A binder for this site on a bacterial lipocalin-like domain-containing protein faces a mixed chemical problem: it must cover hydrophobic side chains, many of them on loops, while accommodating the acidic residues among them.

Target sequence: MSAPMGCKLVGRWRIVEADIWDRAYLDLCGPATIVISADGRSEISFGAMQATLDIEYGPTSIAFTWIGSDEMDEVSGEGSAELLENGTIEIEFEYDNGDEAVLKATRDGFSTAC

The starting design is a helical minibinder of 73 residues: MSLMELLMIMKTISTAARIMVENGESLEMFEVVKDEILGLVPDPELREILRRHYRGFFERQAERHERERRRNN

Predicted starting complex, target first:
């Protein structure tokens, strides 16, 4: 489960929805994004939060821990993501303080309104 | 307005909520303080984004504070 070569989630994803944040907040500091990399440079950013991810890979899912900043405070947590039938991913994102969010993302560049 | 200034404003609002909850201040007083801090944001659209983001924030901090107080007693 730690080999990234067969993971379908590897890539750059645009976060477009969350259960506890509206789209305008998600994009507050730039396009909300999760990058799932095979080479250990995975990251997520949305709103006032940025973090690096440490990922365990499955073929259609990932589990991860993360460390980053939110409103300039150091934060950390864990999470997971799963590839859905429609080609999007659903992300469970949990802060160590107990806060949780469910995010939805589409592969980058596909969801623009142009 | 710079990204650093925006993040400082947000951190100021969050810190104020935590302190005011710890001191037993009211939601109404937090709303006044929050509006004063948001006045530093010149873009009205950005102010509204932040206002929506912090809706209910004081209440959630108060609930967390009460839970932590009981656990520590």

Its first and third helices face the target, meeting nonpolar groups such as target Leu28, Ala48 and Met72 and the carboxylates of target Asp22, Glu71 and Asp73. Every structure and binding outcome here comes from computation, not measurement. Each variant adds one binder mutation to the current lead, the best design so far.

## Variant 1: Leu3→Pro

Predicted binding worsens with Leu3→Pro. Near the start of helix 1, leucine rests against target Cys29, whereas proline keeps no stable contact. Proline's ring constrains the backbone and offers less reach, either of which could account for the loss.

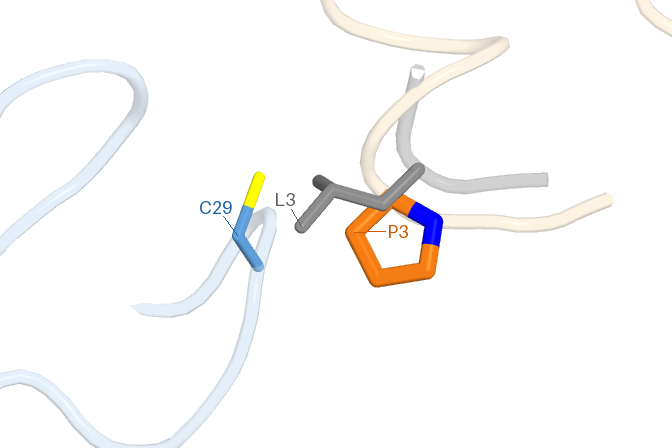
Leu3→Pro beside target Cys29, with the old side chain in gray, the new one in orange and target residues in blue. Here and below, any dashes link polar atoms that lie close in one sampled model; the text counts only contacts that most of the models share.

## Variant 2: His53→Leu

With His53→Leu, modelled affinity diminishes relative to the current lead. Both side chains lie against target Tyr25 from helix 3, so the contacts alone do not explain the decline. Histidine's flat, polar ring may suit the phenol better than an aliphatic group does.

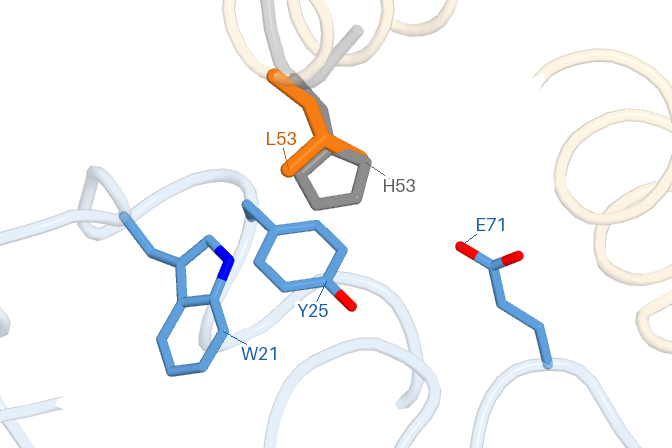
His53→Leu with target Trp21, Tyr25 and Glu71.

## Variant 3: Tyr54→His

If the binder undergoes Tyr54→His, its complex is expected to form less readily. The helix 3 tyrosine hydrogen-bonds to target Glu71, which histidine only grazes. The shorter side chain probably cannot bring a donor close enough to the carboxylate.

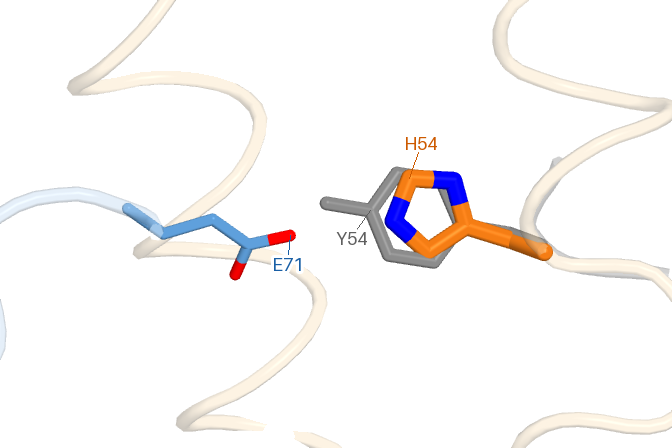
Tyr54→His beside target Glu71.

## Variant 4: Leu6→Phe

Computed binding by the Leu6→Phe variant trails far behind that of the current lead. Leu6, in helix 1, sits against target Leu28; with phenylalanine, the binder cannot be placed reliably. The larger, rigid ring may crowd a close fit, although no dependable structure confirms this.

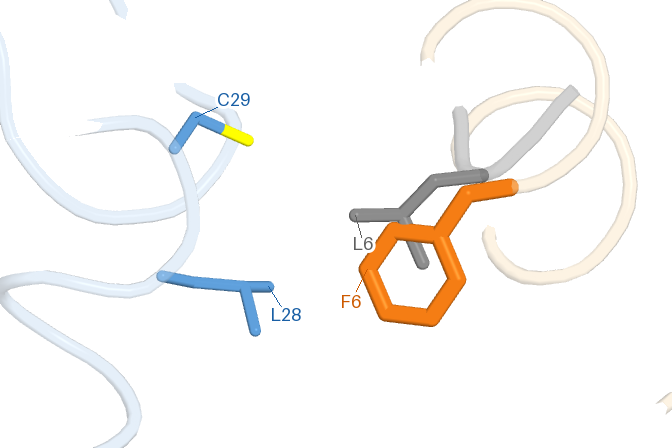
Leu6→Phe with target Leu28 and Cys29.

## Variant 5: Met10→Lys

The Met10→Lys variant's predicted affinity sinks far below the current lead's. Methionine extends from helix 1 across target Leu28, Ala48 and Glu71, while the variant has no trustworthy bound arrangement. Burying a charge beside nonpolar groups plausibly costs more than the nearby glutamate can repay.

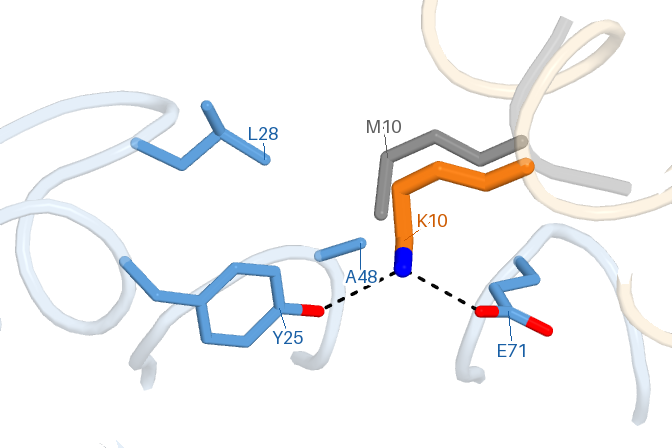
Met10→Lys among target Tyr25, Leu28, Ala48 and Glu71.

## Variant 6: Leu7→Phe

Modelled binding holds with Leu7→Phe. The ring preserves this helix 1 position's contacts with target Ala48 and Met72 and also reaches Cys29. There appears to be room for bulk but no clear reward, and leucine stays.

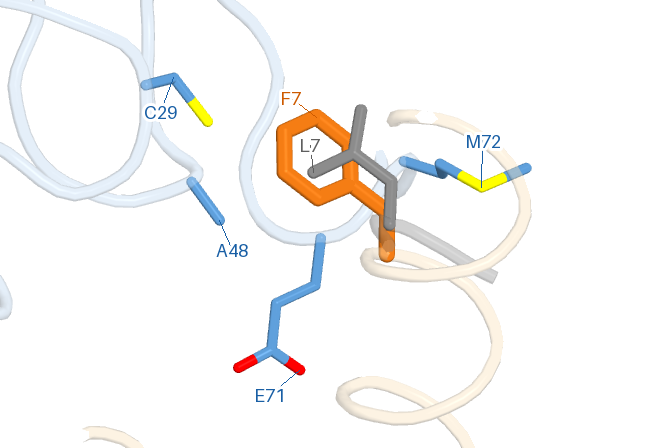
Leu7→Phe with target Cys29, Ala48, Glu71 and Met72.

## Variant 7: Leu46→Glu

With Leu46→Glu, predicted affinity improves over the current lead, and the mutation is carried forward. In helix 3, leucine only brushes target Leu28, whereas glutamate settles against it, as binder Ile49 now does too. Since no salt bridge appears, the gain may reflect closer seating of the helix.

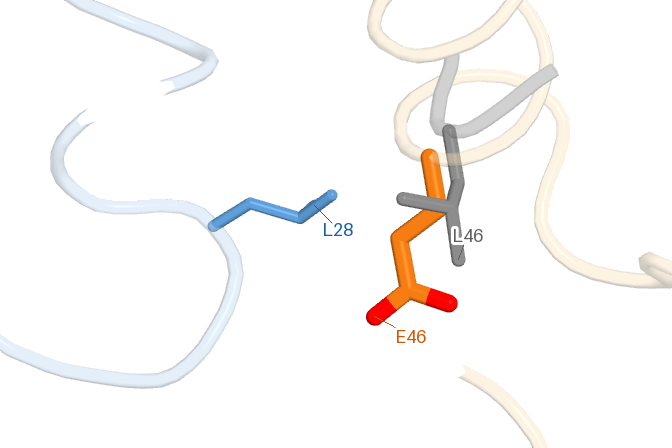
Leu46→Glu beside target Leu28.

## Variant 8: Tyr54→His

If the new lead undergoes Tyr54→His, its complex is predicted to form far less readily. The hydrogen bond to target Glu71 disappears, histidine finds no lasting partner, and binder Leu50 leaves target Leu28. Tyrosine may therefore also steady the neighbouring helical turn.

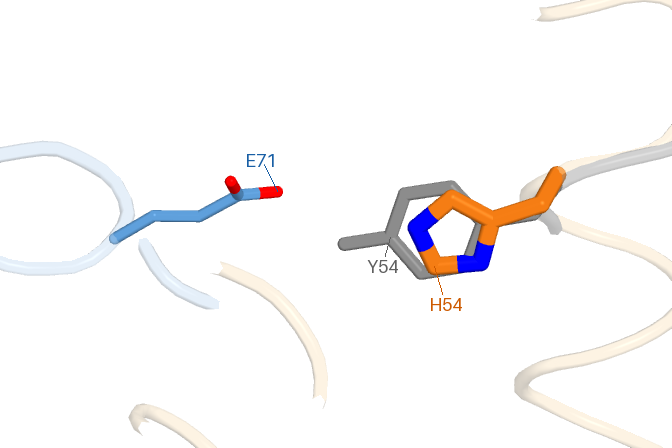
Tyr54→His in the Glu46 background, with target Glu71.

## Variant 9: Lys11→Met

Modelled binding by the Lys11→Met variant trails that of the current lead. Methionine keeps this helix 1 position against target Met72 but cannot replace lysine's salt bridge to target Asp73. Binder Met8 also loses its contact with target Met72. The positive charge seems to supply something that a neutral chain of similar length cannot.

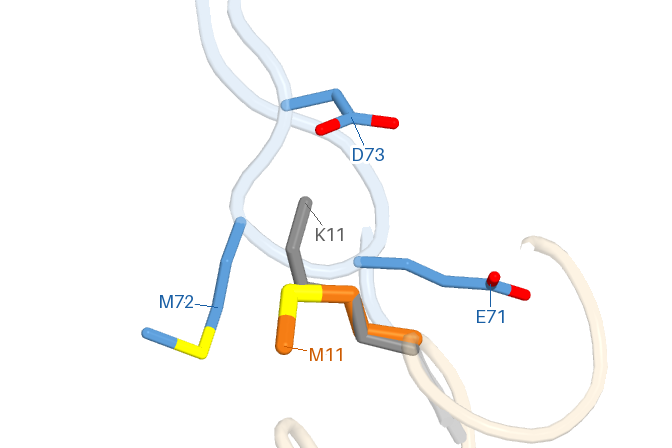
Lys11→Met with target Glu71, Met72 and Asp73.

## Variant 10: Lys34→Ala

The Lys34→Ala variant's affinity is predicted to rise above the current lead's, so alanine is kept alongside Glu46. Neither residue at this helix 2 position steadily touches the target. However, binder Arg60 now lies against target Ile20 and Asp99 and forms a salt bridge with the latter. The effect is presumably indirect, perhaps a shift in how the helices sit together.

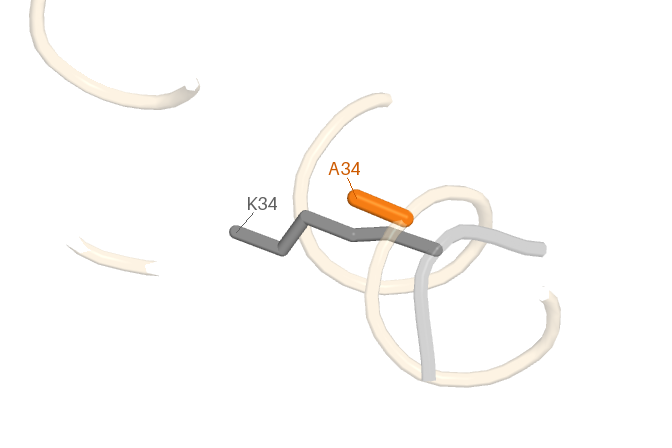
Lys34→Ala, with no target residue near enough to be drawn.

## Variant 11: Arg60→Lys

Predicted binding worsens with Arg60→Lys. Although the charge is conserved, this helix 3 position loses its salt bridge to target Asp99 and scarcely reaches target Ile20, while binder Arg64 leaves target Gly98. New contacts by binder Met10, Lys11 and Glu46 do not compensate. Arginine's length and broad guanidinium group probably let it pack and pair at once.

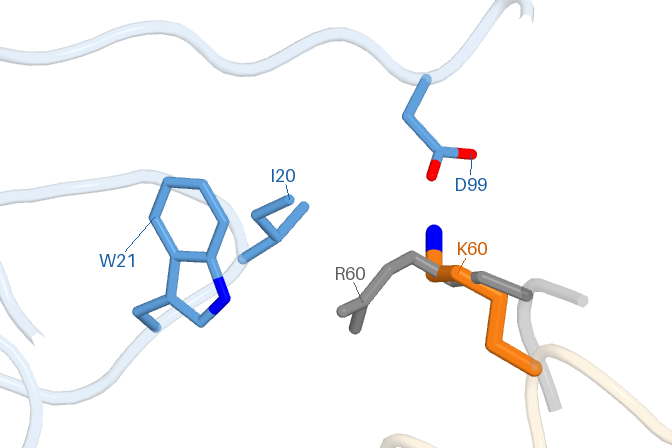
Arg60→Lys with target Ile20, Trp21 and Asp99.

## Variant 12: Arg64→Met

With Arg64→Met, the current lead's computed affinity is retained. One turn beyond Arg60, methionine still rests on target Gly98 but gives up a salt bridge to target Asp99. That pairing may be dispensable because Arg60 can serve the same carboxylate. The mutation is not adopted.

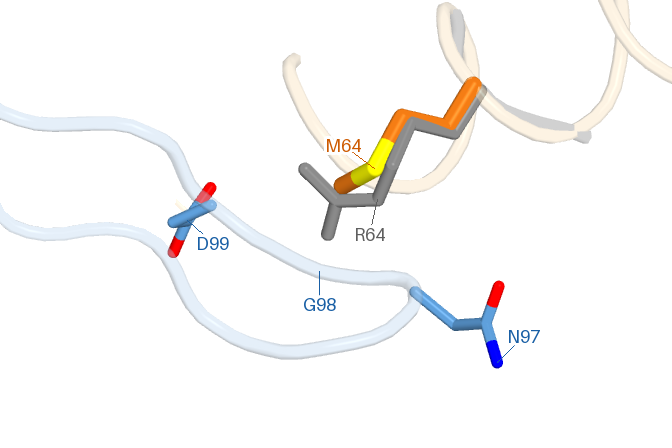
Arg64→Met with target Asn97, Gly98 and Asp99.

## Variant 13: His53→Ile

If the binder undergoes His53→Ile, its complex is expected to form much less readily. Isoleucine still meets target Trp21 and Tyr25, and binder Met10 gains contact with that tyrosine. Further along helix 3, however, Arg60 loses both packing and pairing with target Asp99, and Arg64 parts from target Gly98. The β-branched side chain may displace this end of the helix.

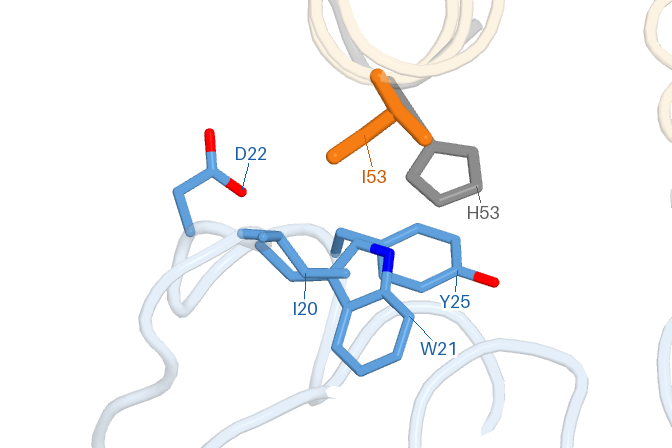
His53→Ile with target Ile20, Trp21, Asp22 and Tyr25.

## Variant 14: Leu3→Lys

Predicted binding by the Leu3→Lys variant resembles that of the current lead, which is unchanged. Lysine maintains the contact with target Cys29, presumably through its methylene groups, and binder Arg64 gains a hydrogen bond to the backbone of target Gly98. This tolerance suggests that the earlier penalty arises from proline's geometry rather than a need for leucine.

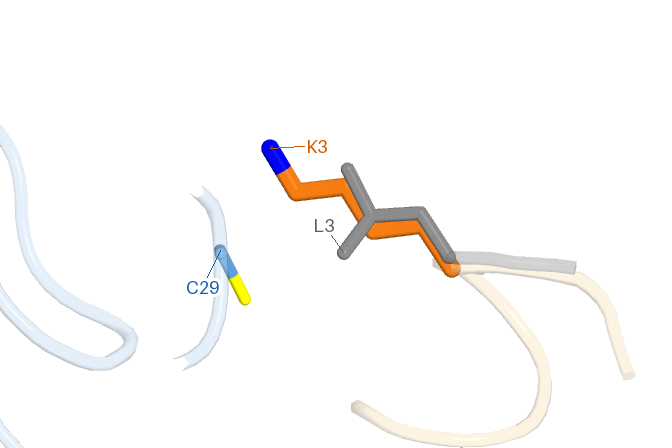
Leu3→Lys beside target Cys29.

## Variant 15: Ile49→Leu

The Ile49→Leu variant's affinity is expected to stay level with the current lead's. From helix 3, leucine still covers target Ala24 and Tyr25 but no longer reaches Leu28. That contact alone is thus unlikely to explain the gain from Leu46→Glu. Isoleucine remains.

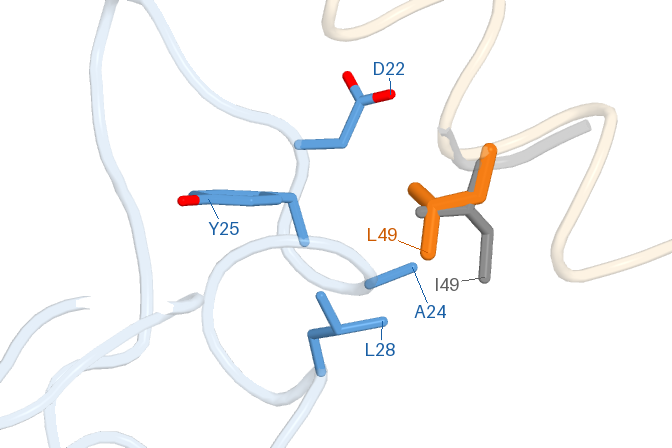
Ile49→Leu with target Asp22, Ala24, Tyr25 and Leu28.

## Variant 16: Leu7→Tyr

Computed binding holds with Leu7→Tyr. Like phenylalanine, tyrosine adds target Cys29 to the existing contacts with target Ala48 and Met72. Its hydroxyl seems to be accommodated without benefit, and the mutation is not kept.

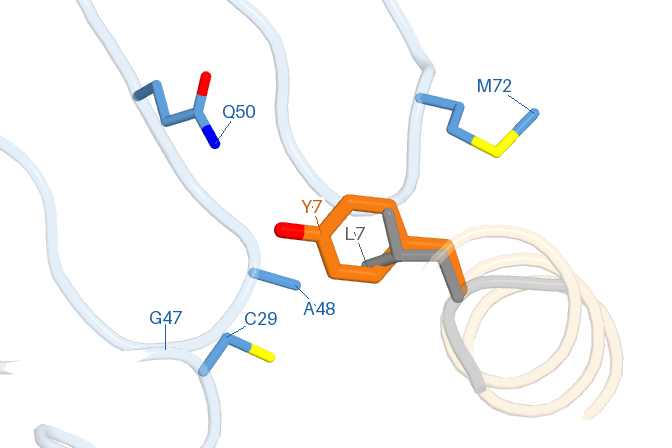
Leu7→Tyr with target Cys29, Gly47, Ala48, Gln50 and Met72.

## What the target favors

The best design combines Leu46→Glu with Lys34→Ala and is predicted to bind far better than the starting design.

Final sequence: MSLMELLMIMKTISTAARIMVENGESLEMFEVVADEILGLVPDPEEREILRRHYRGFFERQAERHERERRRNN

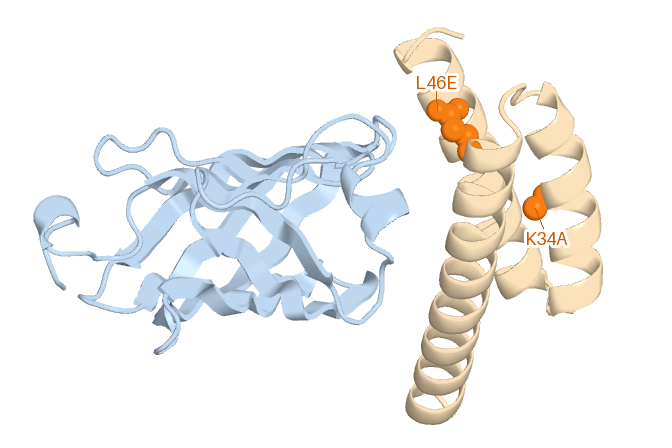
The whole final complex, with the target in pale blue, the binder in pale orange and the side chains from Lys34→Ala and Leu46→Glu as orange spheres.

The predictions favor a nonpolar centre, with binder Leu6 and Met10 against target Leu28, bordered by well-placed partners for the target's acids. These are the binder's Lys11 for Asp73, Tyr54 for Glu71 and Arg60 for Asp99. Against target Trp21 and Tyr25, binder His53 is preferred to either aliphatic replacement. Glu46 and Ala34 appear to help by adjusting how the binder sits. Its Ser14 and Arg52 also pair with target Glu71 and Asp22, respectively, but their importance is untested.

There is latitude in the binder for lysine at position 3, an aromatic ring at 7, leucine at 49 and methionine at 64. The predictions disfavor proline at 3, phenylalanine at 6, lysine at 10, loss of the charge at 11, and shorter substitutes at 54 or 60, even ones that preserve a ring or a charge.